User: The target is a putative pre-16S rRNA nuclease from unclassified Acidobacteriota.

Target sequence: MEKMRVMALDVGEKTIGIAISDDLLMTAQSRPTLRRTNFDADMRHLRRLVEENEVQEVVVGNPLHMTGREGRQSKKAAAFARRLSEMIGIRVVMWDERLTSVAAEEHLRDLGLKWRQRRKHIDQIAAMLILQNYLENRRA

Starting antibody Fv, with heavy (HC) and light (LC) chains each numbered sequentially: VH: EVQLAESGGGLVQPGGSLRLSCAASGFTFSDYFMHWVRQVTGNGLEWVSTIPPGGFTYYSDSVKGRFTVSRENAKNALFLQINGLRAGDTAVYYCARITHSTDYALDLWGRGTLVTVSS VL: DIQMTQSPSSLSASLGDRVTITCRASQTIDNYLNWYQQKPGKAPKLLIYGASKLEIGVPSRFSGSGSGTDFTLTISSLQPEDFATYYCQQTRLARRQTFGQGTRLEIK

This is the structural model for those sequences.
């Protein structure tokens, strides 16, 4: 049975959150956040992860405003996804983050974290929740 | 007219080499992922290699280490260097364009060029 | 590799018939399945991509369905130009793509 792992990325200006699935596409696990330096170095890092983990597809979060408005961050994420696909030659799909951001806040609230602590942790787990949402709702 | 045309096939002895070419016209070649696909006479299709616009190349296991895909965007040309040829490499070789990059669907194919490896 | 098994290997049909060709994957490929038509001496031609999307210029009598492991190409009313060999292709593994063995559709 071929490994079909999916990697999710939460692309920010200074960091990229990373999560990778298991071989059965059932669970998501966060990986160390990539601190961005330059495009070529970032691409080499991501390519290494793709090869080492036998990733077959990358999901990039689409950070739409909670009201649905497209912002500068959404356009930057889409451009990053296009360049990633063109440079590494891996399938890259965009995935709406709006529900995952709400779910992330609810998840952290259920863990009993205070509002300030919940805000701090949202970025750290965003890639994992993007991936979990994708895995539960992926094209079948 | 939008088209692809392969050349460079021929008869070769085992262990030999050929350089296949693919000429593209009628579209912005540099924007597209390109494939090489081969077909054993009268039988199925086999993906051989992929080269994206950004240049990281990928190969099927059956050809890794022996085949090298390259492109010259300024000349609208795609190439496949095929080395260490063996009987199982006998096929018609097609170049093809991917239009639907998430589906990797091949919407434009060349006419093919025949490679025959003598036994 | 993901094996793609087409059924039947060949079939005979008459003009106007409804024809169904199946393609089965050895593991899930979601909907990353393309269909091609090939006539003797010609290159393949894309018909369907993403399991069910009709390529521009392809007649509406062609349709695709399925997801996961089981996929179907249907020709609702055969025309003379439809006698050809049909191939499915999985691209779920974009760097280990595989094609089905083909289904030859002949005139009865």
């Amino acid at each position: 049975m071929e490994k079909m792992r999916v990697m999710a990325l939460d692309v920010g200006e200074k960091t990229i959150g990373i999560a990778i699935s298991d071989d059965l596409l059932m669970t998501a696990q966060s990986r160390p956040t990539l601190r961005r330096t330059n495009f070529d170095a970032d691409m080499r890092h991501l390519r290494r992860l793709v090869e080492e983990n036998e990733v077959q597809e990358v999901v990039v979060g689409n950070p739409l405003h909670m009201t649905g408005r497209e912002g500068r961050q959404s356009k930057k994420a889409a451009a990053f996804a296009r360049r990633l696909s063109e440079m590494i030659g891996i399938r890259v799909v965009m995935w709406d983050e709006r529900l995952t951001s709400v779910a992330a806040e609810e998840h952290l609230r259920d863990l009993g974290l205070k509002w300030r602590q919940r805000r701090k942790h949202i970025d750290q787990i965003a890639a994992m929740l993007i991936l979990q949402n994708y895995l539960e709702n992926r094209r079948a | 007219e939008v088209q692809l045309a392969e050349s460079g096939g021929g008869l070769v002895q085992p262990g030999g080499s050929l350089r296949l070419s693919c000429a593209a016209s009628g579209f912005t070649f540099s924007d597209y992922f390109m494939h090489w696909v081969r077909q054993v006479t009268g039988n199925g299709l086999e993906w051989v290699s992929t080269i994206p616009p950004g240049g990281f190349t990928y190969y099927s296991d059956s050809v890794k280490g022996r085949f090298t895909v390259s492109r010259e965007n300024a000349k609208n040309a795609l190439f496949l260097q095929i080395n260490g040829l063996r009987a199982g490499d006998t096929a018609v070789y097609y170049c093809a364009r991917i239009t639907h990059s998430t589906d990797y669907a091949l919407d434009l194919w060349g006419r093919g060029t025949l490679v025959t490896v003598s036994s | 590799d993901i094996q793609m098994t087409q059924s039947p290997s060949s079939l005979s049909a008459s003009l106007g018939d409804r024809v169904t060709i199946t393609c089965r994957a050895s593991q899930t490929i979601d909907n990353y399945l393309n269909w091609y038509q090939q006539k003797p001496g010609k290159a393949p031609k894309l018909l369907i991509y993403g399991a069910s999307k009709l390529e521009i210029g392809v007649p509406s009598r062609f349709s695709g369905s399925g997801s996961g492991t089981d996929f179907t190409l249907t020709i609702s009313s055969l025309q003379p130009e439809d006698f050809a060999t049909y191939y499915c292709q999985q691209t779920r593994l974009a760097r280990r793509q595989t094609f089905g063995q083909g289904t030859r559709l002949e005139i009865k």

All structures and binding outcomes here are computed predictions, not measurements.

What happens with HC tyrosine 58 to leucine and LC aspartate 30 to glutamine?

Reply: The modelled interaction gets much weaker, and the mutant has no reliable pose. In CDR-H2, Tyr58 hydrogen-bonds to the backbone of target Ile88, while Asp30 in CDR-L1 forms a salt bridge with target Arg138. Leucine lacks the hydroxyl and glutamine the charge, so either loss could matter.

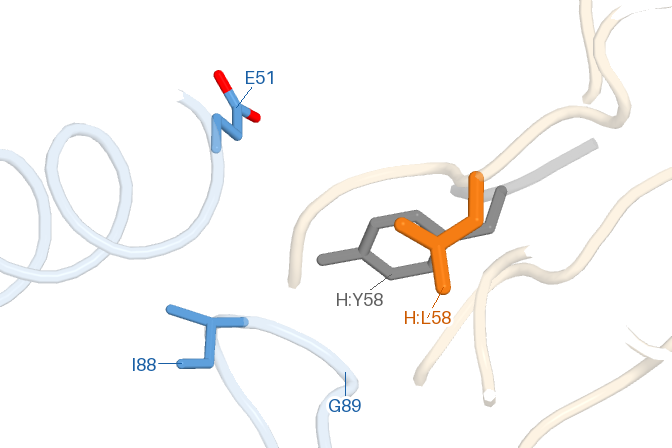
HC tyrosine 58 to leucine near target Glu51, Ile88 and Gly89, with the old side chain gray, the new one orange and the target blue. Here and below, any dashes link polar atoms that lie close in one sampled model; the discussion ignores those that don't recur across predictions.

User: What about HC phenylalanine 33 to isoleucine with HC tyrosine 104 to phenylalanine?

Reply: Predicted binding is improved, making this the running best. Position 104 in CDR-H3 gives up its hydrogen bond to target Gly89 but now lies against Gly89 and Ile90 as well as Arg91, suggesting that the ring matters more than the hydroxyl. In CDR-H1, the smaller Ile33 keeps target Gly89 and loses Glu86. Neither mutation can be credited alone.

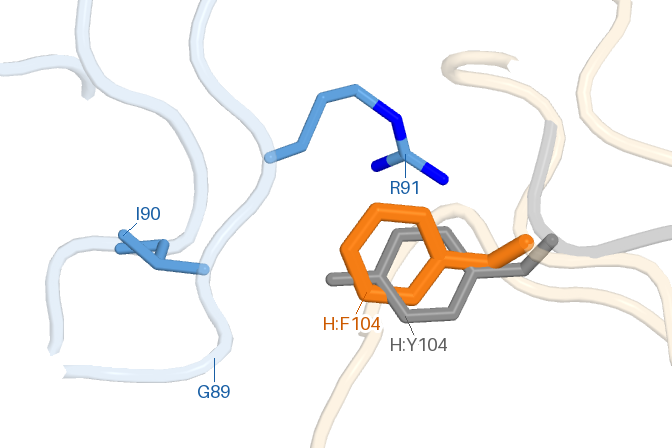
HC tyrosine 104 to phenylalanine beside target Gly89, Ile90 and Arg91.

User: And LC asparagine 31 to glutamine with LC leucine 93 to threonine?

Reply: This mutant comes out ahead in the prediction, and both mutations join the running best. Position 31 in CDR-L1 has no lasting target contact either way. In CDR-L3, Thr93 stays against target Gln56 but loses leucine's contact with Glu2. A small polar residue may suit these polar neighbours, though the contacts don't really explain the gain.

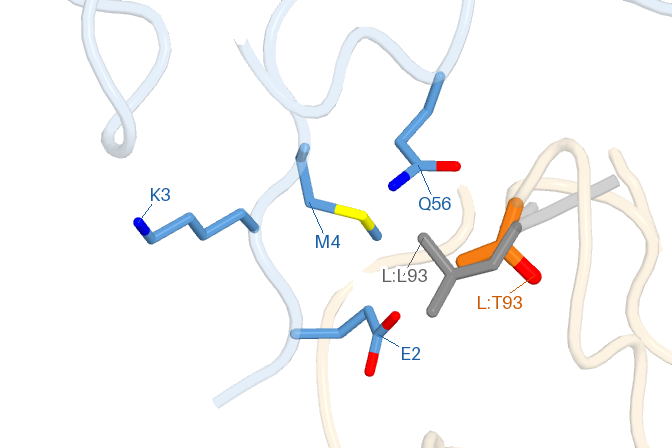
LC leucine 93 to threonine near target Glu2, Met4 and Gln56.

User: How do HC threonine 102 to glutamate and LC alanine 94 to proline fare?

Reply: They are behind in the prediction. Glu102 in CDR-H3 keeps the backbone hydrogen bond to target Arg91 and reaches Val93, but forms no salt bridge. In CDR-L3, Pro94 loses alanine's backbone hydrogen bond to target Gln56. Proline has no amide hydrogen to donate, which may account for the cost.

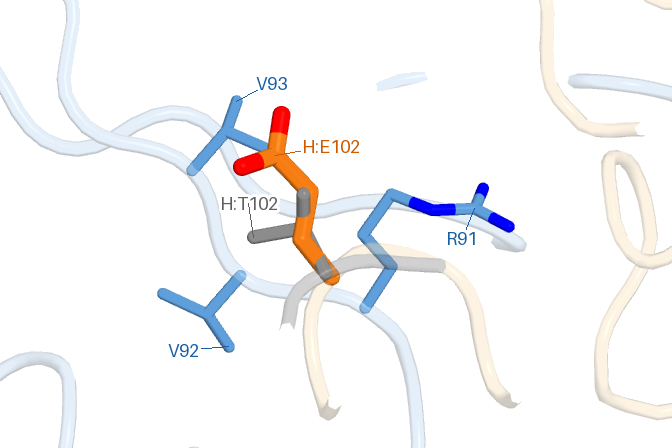
HC threonine 102 to glutamate beside target Arg91, Val92 and Val93.

User: What of HC aspartate 31 to threonine, HC glycine 54 to phenylalanine and LC tyrosine 32 to arginine?

Reply: By the model, this mutant is far less likely to bind, and its placement is uncertain. Asp31 in CDR-H1 only grazes target Glu86, but Gly54 in CDR-H2 bonds to that residue backbone to backbone, an approach a ring could obstruct. Tyr32 in CDR-L1 hydrogen-bonds to target Glu57 and rests on Arg91, which might repel an arginine.

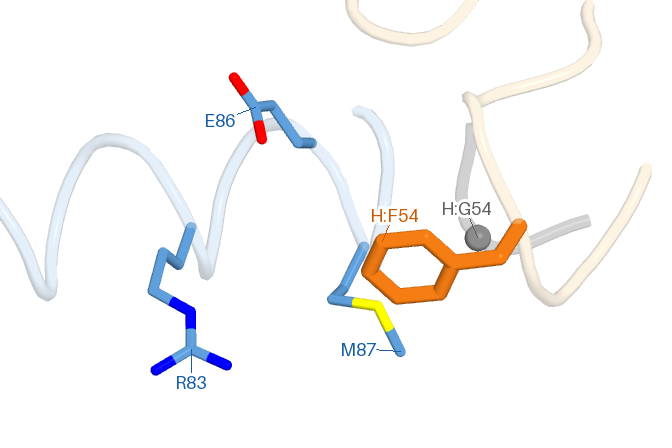
HC glycine 54 to phenylalanine, overlaid on the earlier pose, near target Arg83, Glu86 and Met87.

User: Suppose HC tyrosine 58 to leucine is paired with HC threonine 102 to tyrosine?

Reply: Predicted binding is sharply reduced. Leu58 loses the hydrogen bond to target Ile88 and finds no stable replacement. Tyr102 keeps its backbone bond to target Arg91 but shifts its packing to Val92, and HC Gly54 loses its bond to target Glu86. Both Leu58 mutants fare badly, which suggests the tyrosine matters, although neither isolates it.

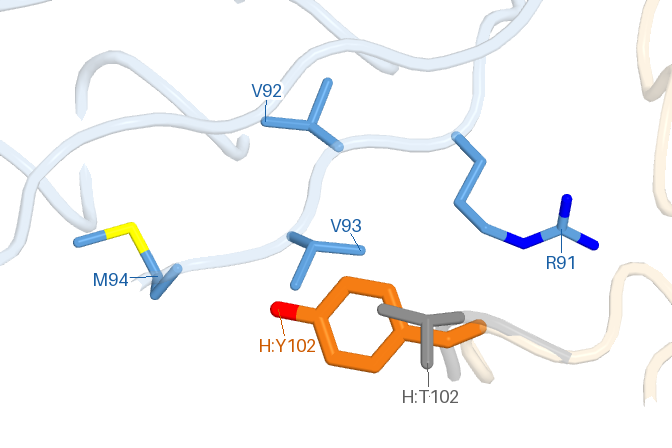
HC threonine 102 to tyrosine along target Arg91, Val92, Val93 and Met94.

User: What do LC threonine 91 to glutamate and LC arginine 92 to threonine do?

Reply: The mutant falls far behind in the prediction. In CDR-L3, Glu91 turns a hydrogen bond with target Arg91 into a salt bridge. Thr92, however, loses arginine's hydrogen bonds to target Met4 and Arg91, only resting against Met4, and several HC contacts disappear. Apparently the new charge pair cannot make up for the disturbed network.

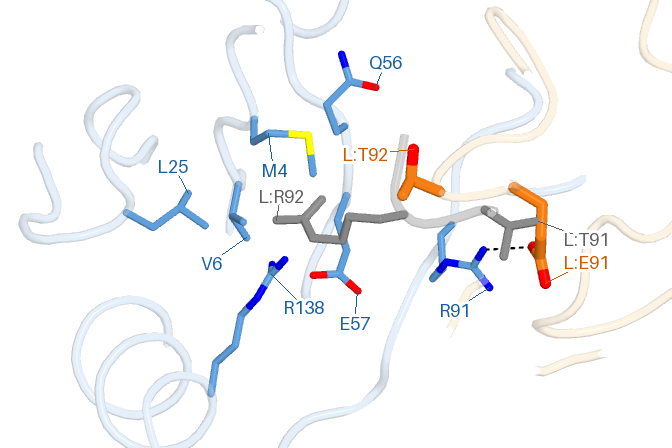
LC threonine 91 to glutamate and arginine 92 to threonine near target Met4, Glu57, Arg91 and Arg138.

User: How about three HC mutations: aspartate 31 to serine, proline 53 to glycine and phenylalanine 104 to valine?

Reply: The modelled interaction becomes far weaker. Ser31 remains marginal, and Gly53 in CDR-H2 trades packing on target Glu86 for a backbone hydrogen bond. Val104 hardly reaches target Arg91, where phenylalanine covers both it and Ile90. Losing the ring is a plausible cause, perhaps along with a floppier CDR-H2.

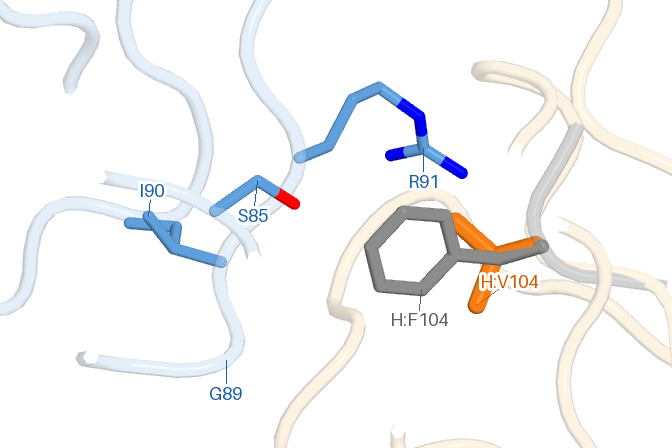
HC phenylalanine 104 to valine near target Ser85, Gly89, Ile90 and Arg91.

User: And HC serine 101 to glycine, LC threonine 93 to asparagine and LC alanine 94 to proline?

Reply: Predicted binding is reduced. Position 101 in CDR-H3 makes no consistent contact before or after. Asn93 adds hydrogen bonds to target Glu2 and Gln56, but Pro94 again forfeits the backbone bond to Gln56, and LC Asp1 loses its bond to target Glu2. Proline is a recurring suspect.

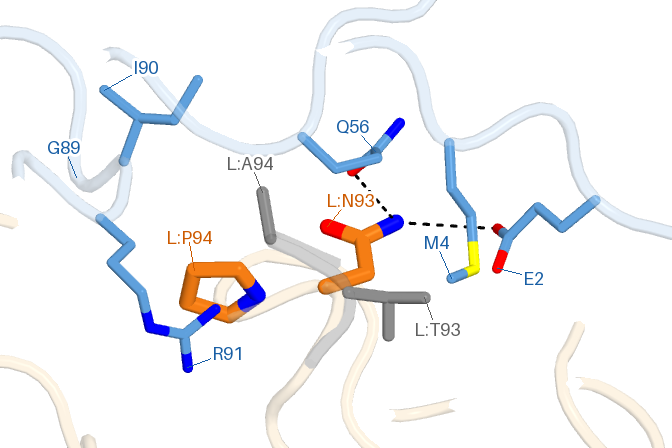
LC threonine 93 to asparagine and alanine 94 to proline near target Glu2, Gln56 and Ile90.

User: What follows from HC aspartate 31 to glycine, LC tyrosine 32 to alanine and LC arginine 92 to serine?

Reply: Binding is much less likely by the model, which settles on no dependable pose. Asp31 has little contact to lose. The LC mutations remove two large side chains from residues that engage target Glu57, Arg91 and Met4, probably leaving that patch poorly supported.

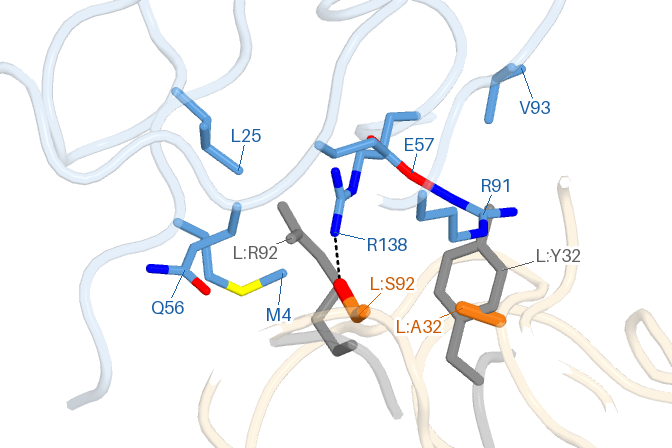
LC tyrosine 32 to alanine and arginine 92 to serine near target Met4, Glu57 and Arg91.

User: What about HC proline 53 to valine, HC histidine 100 to arginine and LC alanine 94 to threonine?

Reply: The modelled interaction gets stronger, and all three carry forward as the running best. Val53 bonds backbone to backbone with target Glu86 and adds packing on Met87, while HC Gly54 moves its bond to target Met87. In CDR-H3, where histidine has no regular contact, Arg100 forms a salt bridge with target Glu86 despite nearby Arg82. Thr94 exchanges contacts with target Gln56 and Ile90 for a hydrogen bond to the Gly89 backbone and packing on Arg91. Any of these could contribute.

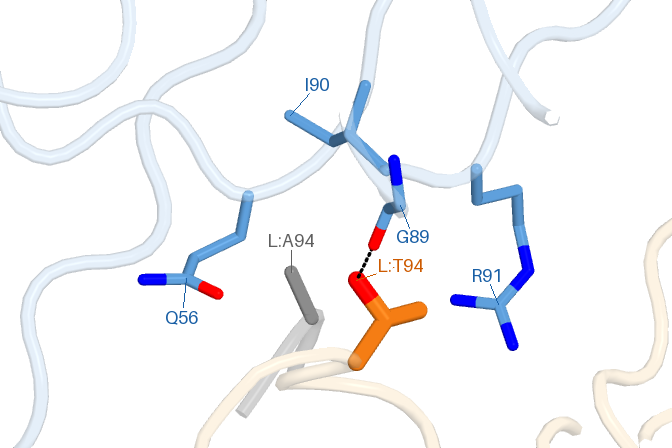
LC alanine 94 to threonine among target Gln56, Gly89, Ile90 and Arg91.

User: How does the model treat HC glycine 54 to methionine, HC phenylalanine 104 to asparagine and LC glutamine 27 to lysine?

Reply: They come out far behind in the prediction. Met54 keeps its backbone bond and gains packing on target Asp40, Met43 and Met87, but Asn104 only brushes target Arg91. In CDR-L1, Gln27 lies against target Met1, Glu2 and Met4 and hydrogen-bonds to the Glu2 backbone, whereas lysine scarcely meets Met1. The two losses seem to outweigh the added packing.

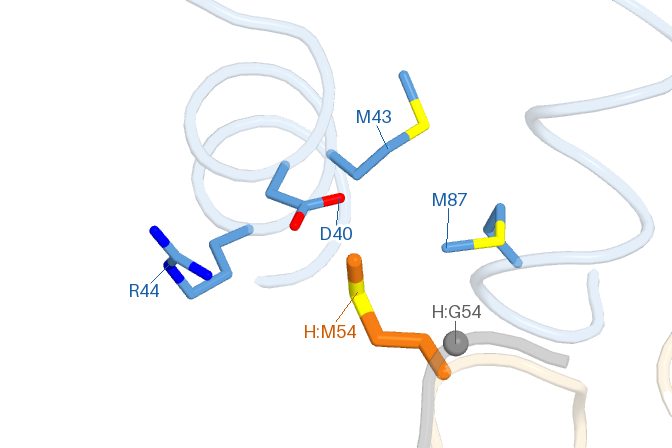
HC glycine 54 to methionine near target Asp40, Met43, Arg44 and Met87.

User: And HC phenylalanine 104 to glutamine with LC tyrosine 32 to alanine?

Reply: The modelled interaction gets weaker. Gln104 hydrogen-bonds to target Ser85 but leaves Gly89 and Ile90, and Ala32 cannot bond to target Glu57. Both still touch target Arg91, yet its backbone bonds with HC Thr102 and LC Thr91 vanish. The two rings may help hold that arrangement together.

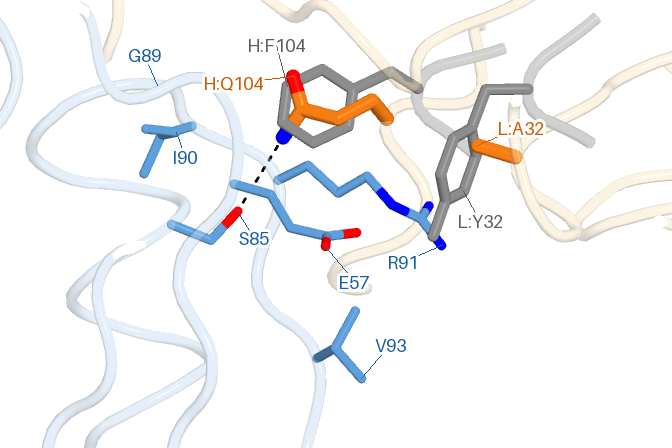
HC phenylalanine 104 to glutamine and LC tyrosine 32 to alanine near target Glu57, Ser85 and Arg91.

User: What happens with HC glycine 54 to leucine and LC threonine 94 to arginine?

Reply: Predicted binding is greatly reduced, despite new contacts. Leu54 keeps its backbone bond and leans on target Met87, which HC Phe56 no longer touches. Arg94 leaves target Gly89 and Arg91 to pair with Glu51 and bond to Val55 and Gln56, while LC Arg95 loses target Val55 and Gly89. Both larger side chains appear to displace their neighbours.

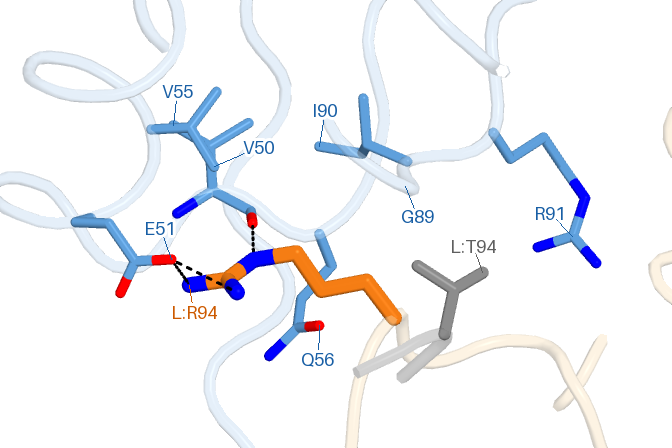
LC threonine 94 to arginine near target Val50, Glu51, Val55 and Gln56.

User: What of HC phenylalanine 56 to glutamate with LC glutamine 27 to glycine?

Reply: This mutant is less likely to bind, by the model. Phe56 in CDR-H2 spreads over target Arg44, Arg47, Met87 and Ile88. Glutamate retains only Arg47 and brings its charge close to target Glu51, probably a poor exchange on this partly nonpolar surface. Gly27 also loses hold of the target's N-terminus.

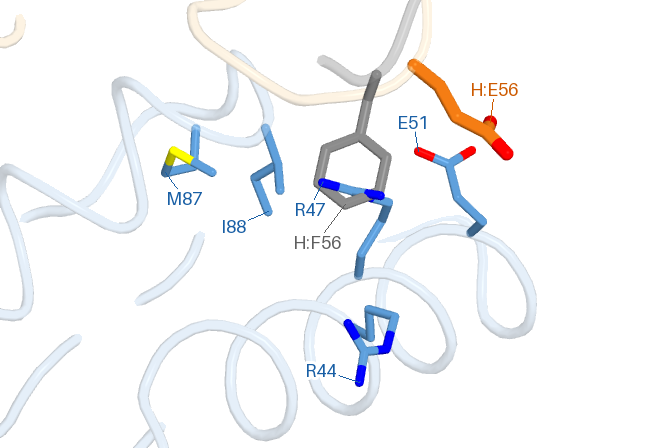
HC phenylalanine 56 to glutamate among target Arg44, Arg47, Glu51, Met87 and Ile88.

User: And HC valine 53 to leucine with LC arginine 95 to leucine?

Reply: Predicted binding is essentially unchanged, so the running best stays. Leu53 reproduces valine's contacts. In CDR-L3, Leu95 gives up the salt bridge to target Glu51 and the hydrogen bond to Val55, barely reaching the surface. Those bonds may be dispensable, or offset by a new salt bridge between LC Arg92 and target Glu57.

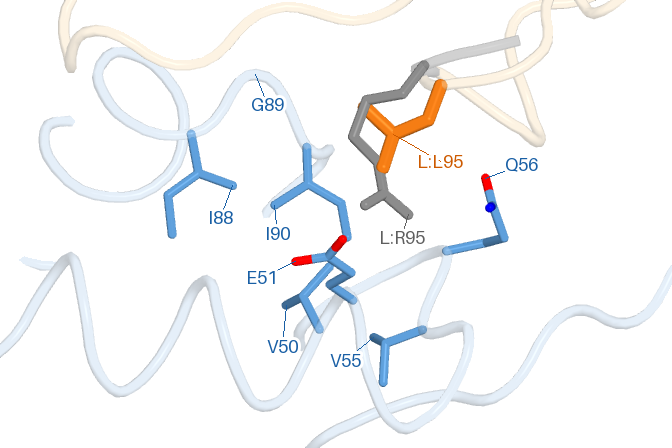
LC arginine 95 to leucine near target Val50, Glu51, Val55 and Gly89.

User: Which design is best overall, and what does this target want?

Reply: The best carries Ile33, Val53, Arg100 and Phe104 on HC, and Gln31, Thr93 and Thr94 on LC. It is far ahead of the start in the prediction, with a confidently modelled interface.

Its sequence: VH: EVQLAESGGGLVQPGGSLRLSCAASGFTFSDYIMHWVRQVTGNGLEWVSTIPVGGFTYYSDSVKGRFTVSRENAKNALFLQINGLRAGDTAVYYCARITRSTDFALDLWGRGTLVTVSS VL: DIQMTQSPSSLSASLGDRVTITCRASQTIDQYLNWYQQKPGKAPKLLIYGASKLEIGVPSRFSGSGSGTDFTLTISSLQPEDFATYYCQQTRTTRRQTFGQGTRLEIK

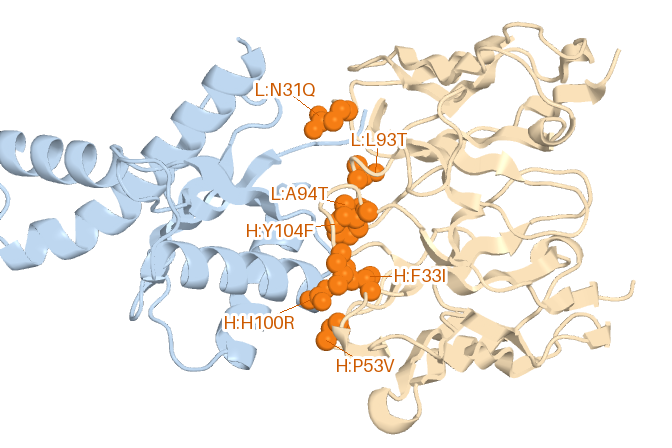
The whole final complex, with the target pale blue, the binder pale orange and side chains that differ from the start as orange spheres.

The predictions favor a binder that follows the target from Glu86 to Arg91, though the mutations come in groups, so each preference is an inference. At the helix end, that means aliphatic HC Val53 or Leu53, close-fitting Gly54, aromatic Phe56, hydrogen-bonding Tyr58, and Arg100 opposite target Glu86. Around target Arg91, they favor the rings of HC Phe104 and LC Tyr32, with threonines at HC 102, LC 91 and LC 94. LC Gln27 and Arg92 cover the target's N-terminus, and LC Asp30 pairs with target Arg138.

They argue against bulk at HC 54, proline or arginine at LC 94, and removing the rings at HC 56, 58 and 104 or LC 32. Extra salt bridges and hydrogen bonds are no guarantee of better predicted binding when existing contacts give way.